Designing a binder for a Piscinibacter SRPBCC domain protein

How can a small protein cover a surface that is partly oily and partly charged? The site on this SRPBCC domain-containing protein from Piscinibacter sets aromatic rings, alanines and glycines beside loops bearing arginine and aspartate. A 72-residue minibinder must bury nonpolar surface without leaving polar groups unpartnered. All structures and effects on binding here are computational judgments, not measurements.

Target: MKDDVPPPVQRQVRVALPPARAFELFTRQMGRWWPFRGHSCFDAEACDVLFDGRVGGEVTELARDGRRMTWGVLVEWQPPDGFAMRWHPGLDAAEATLLRVRFTAAADGGTEVAIHHSGWEARGAAAAEKRDQYDQGWPAALAVFAGYAAQADTRAGLQEPLQ

Starting binder: SFGFRKLTPEQEELKKEIKARALEYLEENGIDPLFHMANVDAGLIPWLREKGYDPEEAYNEVVEYIKELEER

The predicted pose of the binder on its target:
């Protein structure tokens, strides 16, 4: 059983923001950057993602018309260092995989944002296929996040002029 | 759904055409492309696989999506 489990998806991106800012943008501002088209329960009608930031809190997708759909439940909530959640958008909770996101300070004052997505055995016969789909999806989502973070850095003027 | 699927050669060519036009739109409107093009790129695959848009319909959908991103 365990020997046939697909490996975790492990992907990362570097952003110029410090960890507390990167964490805030990733979680509290996810509705502003998440690529909802093709990667959500409500697609074109999706407008936000809400984190109930506590162990046991839900992460919830919202549609413009007020419909809601859970993405899963937080099992770790450790701002600004990271979070983990059971991940099952559109599925029963029994099919949940485990998503962990870590925010690690880089020597240059920026942050490495790292995805570790495991537990694919919960998807049964579809485990390898779903794992491989996310192995393609997470780099795309992280590229969107990195673009959003770069805009936030420039707009906020977080870099001080050299004197 | 979440994740990426393969595109046909016709869909790959359409994707390239639409991305080039979207980049022109962003430049004409003074919008930094990094975030917007990554978001467009992430979303195009579902549209091309499911909708079968002709190039003008697909491009119009992309422009409306860019406007939505600007309103967030």
């Amino acid at each position: 059983m365990k020997d046939d489990v697909p490996p975790p998806v492990q992907r990362q991106v570097r952003v110029a923001l410090p960890p507390a800012r990167a964490f805030e943008l990733f979680t509290r501002q996810m509705g502003r950057w998440w690529p909802f088209r093709g990667h959500s329960c409500f697609d074109a009608e999706a407008c936000d993602v809400l984190f109930d930031g506590r162990v046991g809190g839900e992460v919830t997708e919202l549609a413009r018309d007020g419909r809601r759909m859970t993405w899963g439940v937080l099992v770790e909530w450790q701002p600004p260092d990271g979070f983990a959640m059971r991940w099952h958008p559109g599925l029963d909770a029994a099919e949940a995989t485990l998503l962990r996101v870590r925010f690690t300070a880089a020597a240059d004052g920026g942050t490495e944002v790292a995805i570790h997505h495991s537990g694919w055995e919960a998807r049964g016969a579809a485990a390898a296929e779903k794992r491989d789909q996310y192995d393609q999806g997470w780099p795309a989502a992280l590229a969107v996040f990195a673009g959003y973070a770069a805009q936030a850095d420039t707009r906020a003027g977080l870099q001080e002029p050299l004197q | 759904s979440f994740g990426f699927r393969k595109l046909t050669p016709e869909q790959e060519e359409l994707k390239k055409e639409i991305k080039a036009r979207a980049l022109e739109y962003l430049e004409e409107n003074g919008i930094d492309p990094l975030f917007h093009m990554a978001n467009v790129d992430a979303g195009l695959i579902p549209w091309l696989r499911e909708k079968g848009y002709d190039p003008e319909e697909a491009y119009n959908e992309v422009v409306e999506y860019i406007k939505e991103l600007e309103e967030r």

Substitutions are always in the binder, and each candidate is made from and compared with the best design so far.

1. How does R5K alter the predicted interaction with the target? It leaves it essentially unaltered. The binder's loop arginine has no steady contact, while lysine keeps the positive charge and rests against target Q133. That contact brings no evident gain, and the starting design stays.

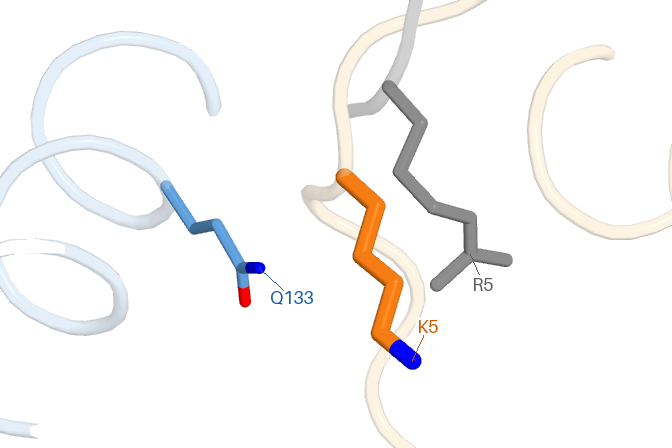
R5K near target Q133, with the old side chain gray, the new one orange and target residues blue. Dashes in these pictures mark polar contacts in a single prediction; a bond that most other predictions lack is treated as absent in the text.

2. With F35R, is predicted binding tightened or loosened? Greatly loosened. In the binder's second helix, F35 lies against target W33, V144, G147, Y148 and Q151. With arginine, the binder cannot be placed reliably, probably because this largely nonpolar patch suits a flat ring and offers little to a buried charge.

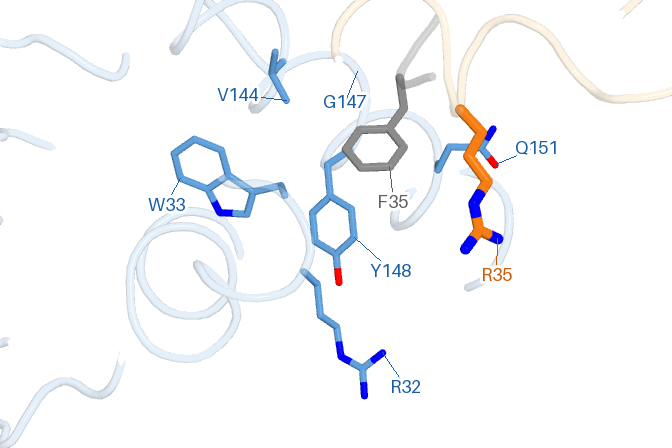
F35R with target W33, V144, G147 and Y148.

3. Is the target expected to be bound less tightly after F2L/F35E/R72P? Yes, far less tightly, and no dependable pose emerges. The binder loses the F2 ring from among target W34, H39 and W87, again puts a charge at 35, and gives up R72, which hydrogen-bonds to the backbone of target R32 and W34. The charge is a plausible culprit, but the effects cannot be separated.

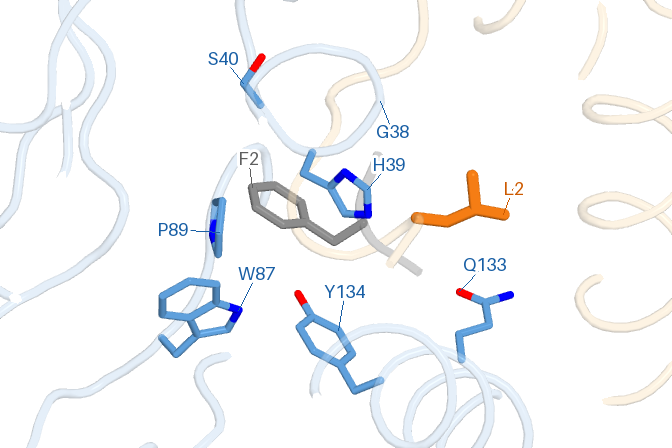
F2L with target H39, S40, W87 and P89.

4. What does L34E/N39Q/E70Q do to the modelled interaction? It enhances it, and this becomes the best design so far. In the second helix, E34 lies on target G147 as leucine did. The longer Q39 keeps asparagine's hydrogen bond to the target W33 backbone and its packing on target P35 and V144. Binder position 70 has no steady contact either way. These unchanged contacts do not explain the gain.

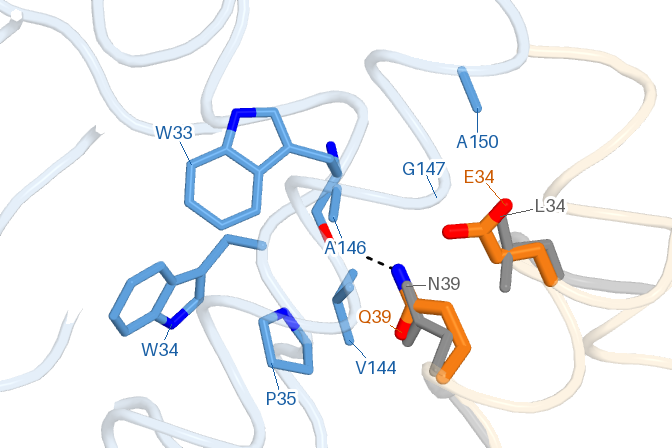
N39Q and L34E with target W33, P35, V144 and G147.

5. With E34Y/Q39M/A42V/E61D, does computed binding tighten or loosen? It loosens sharply. Binder Y34 reaches target A150 and V42 touches more surface, but M39 cannot make glutamine's hydrogen bond, and D61 loses the salt bridge to target R37. Binder A42's backbone hydrogen bond to target H39 also disappears. Extra nonpolar contact seemingly fails to repay these losses, though no single substitution can be blamed.

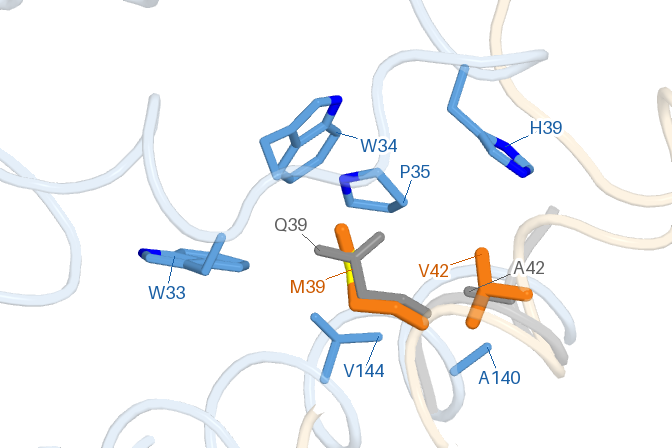
A42V and Q39M with target W33, P35, H39 and V144.

6. Is a weaker hold predicted after F2L/F4S/D32L? Yes, much weaker, with no trustworthy placement. The binder's opening loop loses both rings, including F4 against target H39, Q136 and A140. Binder D32, which only grazes target Q151, turns nonpolar. Either lost packing or a disturbed loop could be responsible.

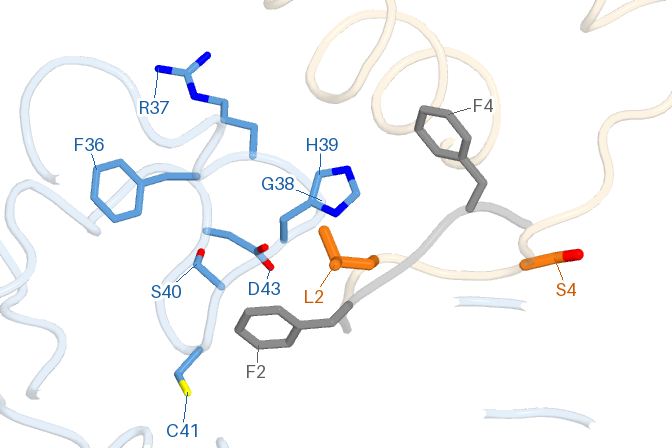
F2L and F4S, laid onto the earlier design's pose, with target R37, G38, H39 and S40.

7. How does P46E change the predicted interaction? It enhances it, and the substitution is carried forward. Neither residue, in the binder's third helix, steadily touches the target. Elsewhere, binder F2 leaves target W87 and binder R72 approaches the like-charged target R64, neither an obvious benefit. Since proline lacks a backbone NH, glutamate may simply suit the helix better.

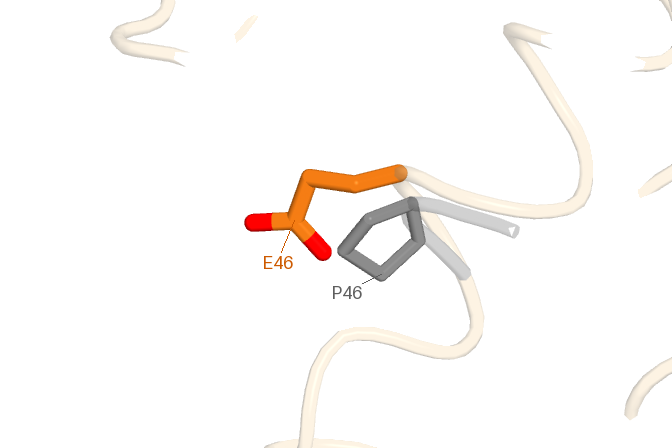
P46E, with no target residue close enough to be drawn.

8. With F2Y/D32T/A42G/E68N, is modelled binding tighter or looser? Far looser, and the pose is left uncertain. The binder gains a hydroxyl on a ring lying among target W34, Y134 and W138, and loses E68's salt bridge to target R37. Glycine removes the A42 methyl from target P35 and may destabilize the second helix, while binder D32 has little contact to lose. Several causes are possible.

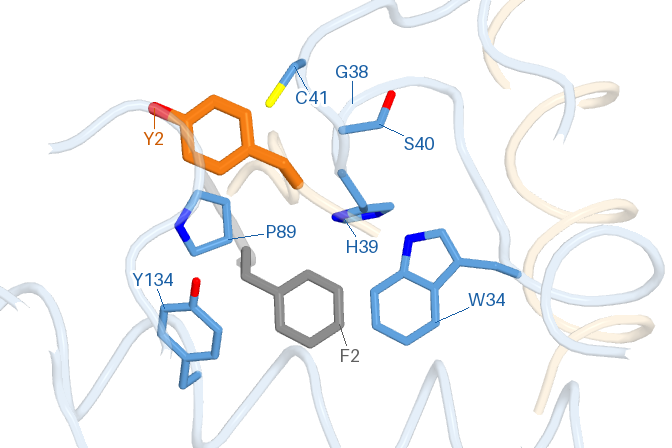
F2Y, laid onto the earlier design's pose, with target W34, H39 and Y134.

9. Should we expect the target to be held less tightly after F35Y/A38Y/W47K? Yes, far less, and no convincing complex forms. The binder's F35 gains a hydroxyl, and a bulky ring replaces A38 against target A143 and V144. Lysine replaces binder W47, which covers target R37, G38, D43 and A44. Crowding and repulsion from that arginine are both plausible, but neither is isolated.

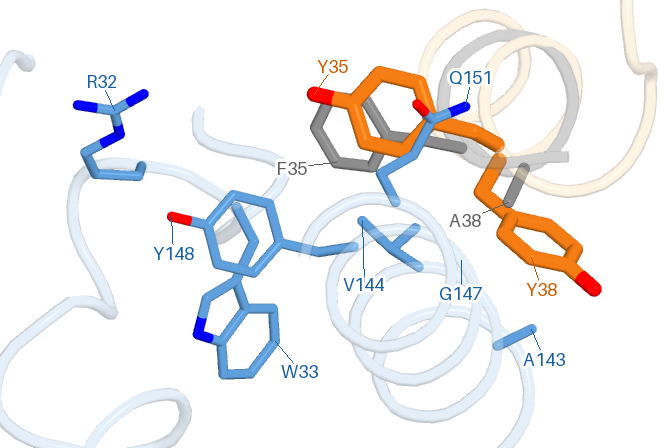
F35Y and A38Y with target W33, A143, V144 and Y148.

10. How does Y65E affect the computed interaction? It diminishes it greatly. In the binder's fourth helix, tyrosine lies against target R37. Glutamate might seem a natural partner for arginine, yet it makes no steady contact, and the binder shifts, losing packing at its F4 and W47. The ring may help hold the binder in position.

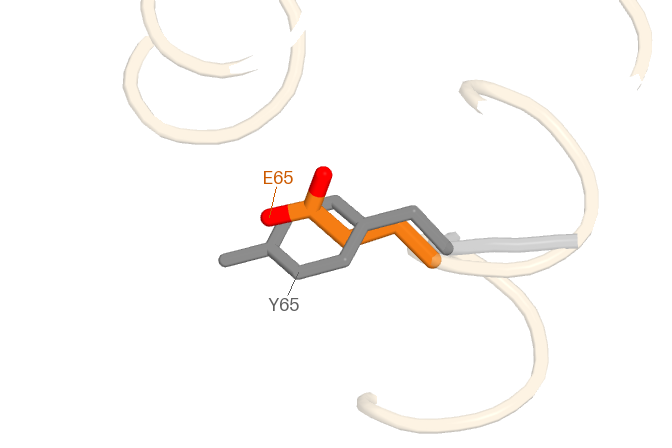
Y65E, with the old binder laid onto the new pose and no target residue close enough to be drawn.

11. With F2G/H36Y/K51H/D54T, is predicted binding tightened or loosened? Tightened, and all four substitutions are carried forward. Glycine gives up the binder F2 ring's extensive packing and only brushes target G38 and Q133. Binder position 36 still just grazes target Q151, while 51 and 54 have no steady contact. Binder E61 regains its salt bridge to target R37. No one substitution earns the credit, but the F2 ring is evidently dispensable here.

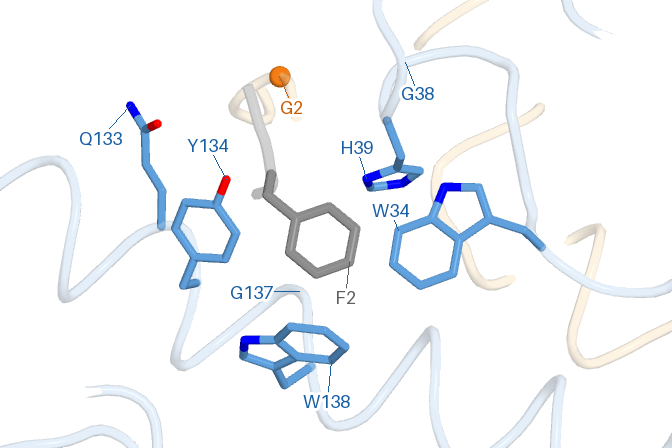
F2G with target W34, G38, H39, Q133 and Y134.

12. Is binding expected to be weaker after A38Y/L44Y/Y65E? Yes, much weaker, with no reliable arrangement of the two proteins. Tyrosine again replaces the small binder A38 against target A143 and V144, where it may not fit. Binder L44 and Y65 only skim target R37. Because Y65E has already fared poorly alone, crowding at 38 remains unproven.

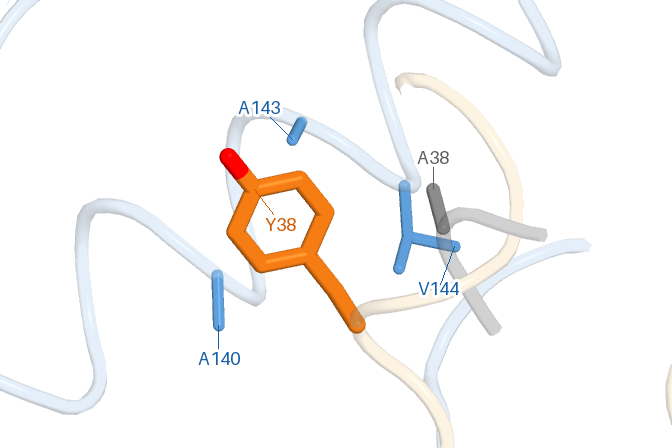
A38Y with target A140, A143 and V144.

13. What does A42Y do to the predicted interaction? It diminishes it severely. Binder A42 sits on target P35, with its backbone hydrogen-bonded to target H39. Tyrosine reaches further, to target A140, A141 and V144, but the hydrogen bond goes, as does binder W47's contact with target A44. The ring probably prevents the helix from seating closely.

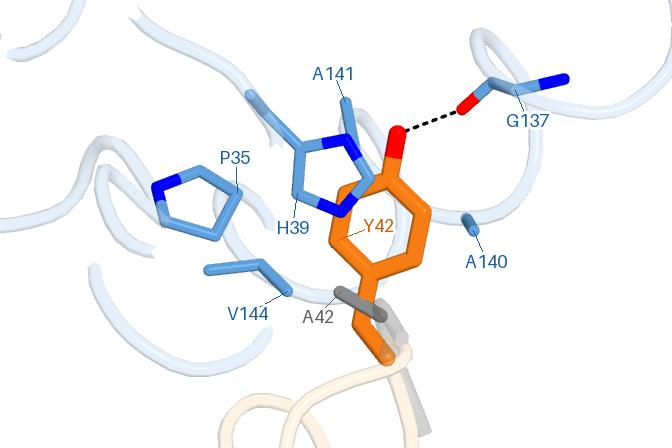
A42Y with target P35, H39, A140 and V144.

14. With E61R, does modelled binding tighten or loosen? Seemingly neither, so E61 stays. Arginine in the binder's fourth helix gives up the salt bridge to target R37 and finds no steady partner, while binder Y65 settles against that target residue. The bridge appears unnecessary.

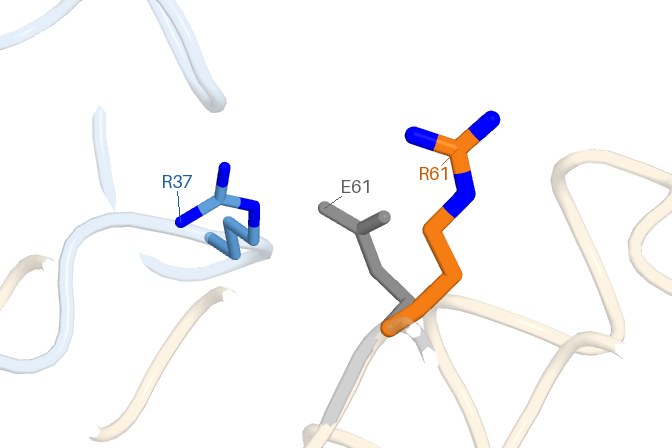
E61R with target R37.

15. Is the present design predicted to bind less tightly after F35R? Yes, far less tightly. Binder F35 still rests on the patch around target W33, V144 and Y148, and arginine again leaves the pose unresolved. The same result in two backgrounds suggests that this patch needs a nonpolar partner.

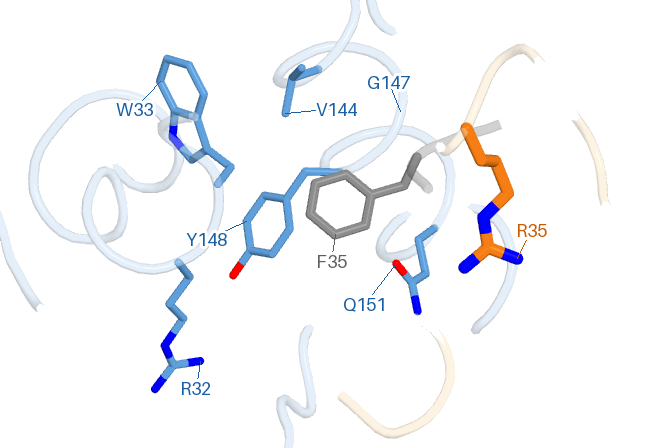
F35R with target W33, V144, Y148 and Q151.

16. How does E34R alter the computed interaction? It leaves it about the same, and E34 stays. Binder E34 lies on target G147, whereas arginine only brushes target G147 and A150. Tolerance of either charge suggests an exposed position at the rim of the interface.

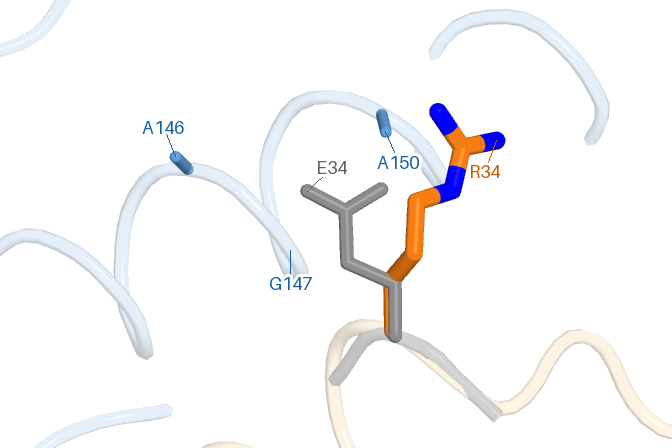
E34R with target A146, G147 and A150.

17. With E61D, is predicted binding tightened or loosened? Greatly loosened. The shorter aspartate loses the salt bridge to target R37, although binder E68 takes it up and binder Y65 packs there. Since arginine loses the same bridge harmlessly, the contacts do not explain this result. Aspartate's poorer fit in helices may matter.

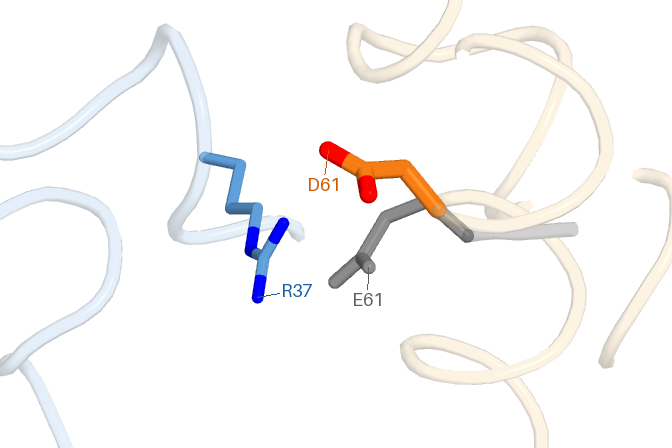
E61D with target R37.

The best design overall is candidate 11, carrying F2G/L34E/H36Y/N39Q/P46E/K51H/D54T/E70Q. It is predicted to bind far better than the start, with a confidently modelled interface.

Final binder: SGGFRKLTPEQEELKKEIKARALEYLEENGIDPEFYMAQVDAGLIEWLREHGYTPEEAYNEVVEYIKELQER

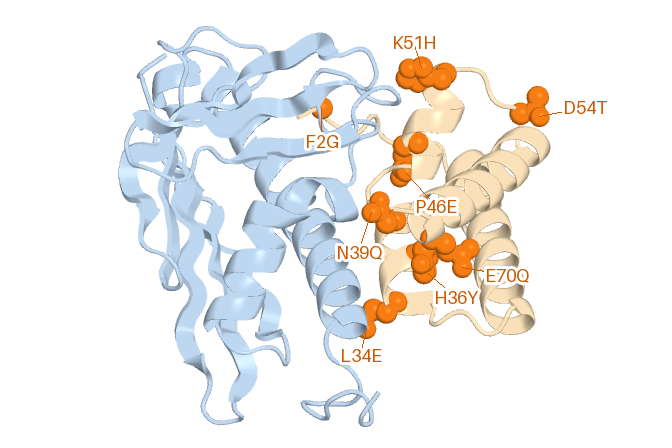
The final complex, with the target pale blue, the binder pale orange and side chains that differ from the start as orange spheres.

What does this target want? The predictions favor a binder whose second helix sits close against it. That means phenylalanine at 35 for the patch around target W33, V144 and Y148, alanine at 42 against target P35, and probably a small residue at 38. An amide at 39 supplies a hydrogen bond to the target backbone, while 34 accepts either charge.

Around target R37, they favor keeping the binder's Y65 and, less certainly, W47, with glutamate or arginine at 61. Binder E68 pairs with target R64 and binder R72 hydrogen-bonds to the target G31 backbone, though neither position is tested alone. Away from the interface, glutamate is preferred to proline at binder position 46. The predictions argue against charge at binder position 35, bulk at 42, aspartate at 61 and glutamate at 65.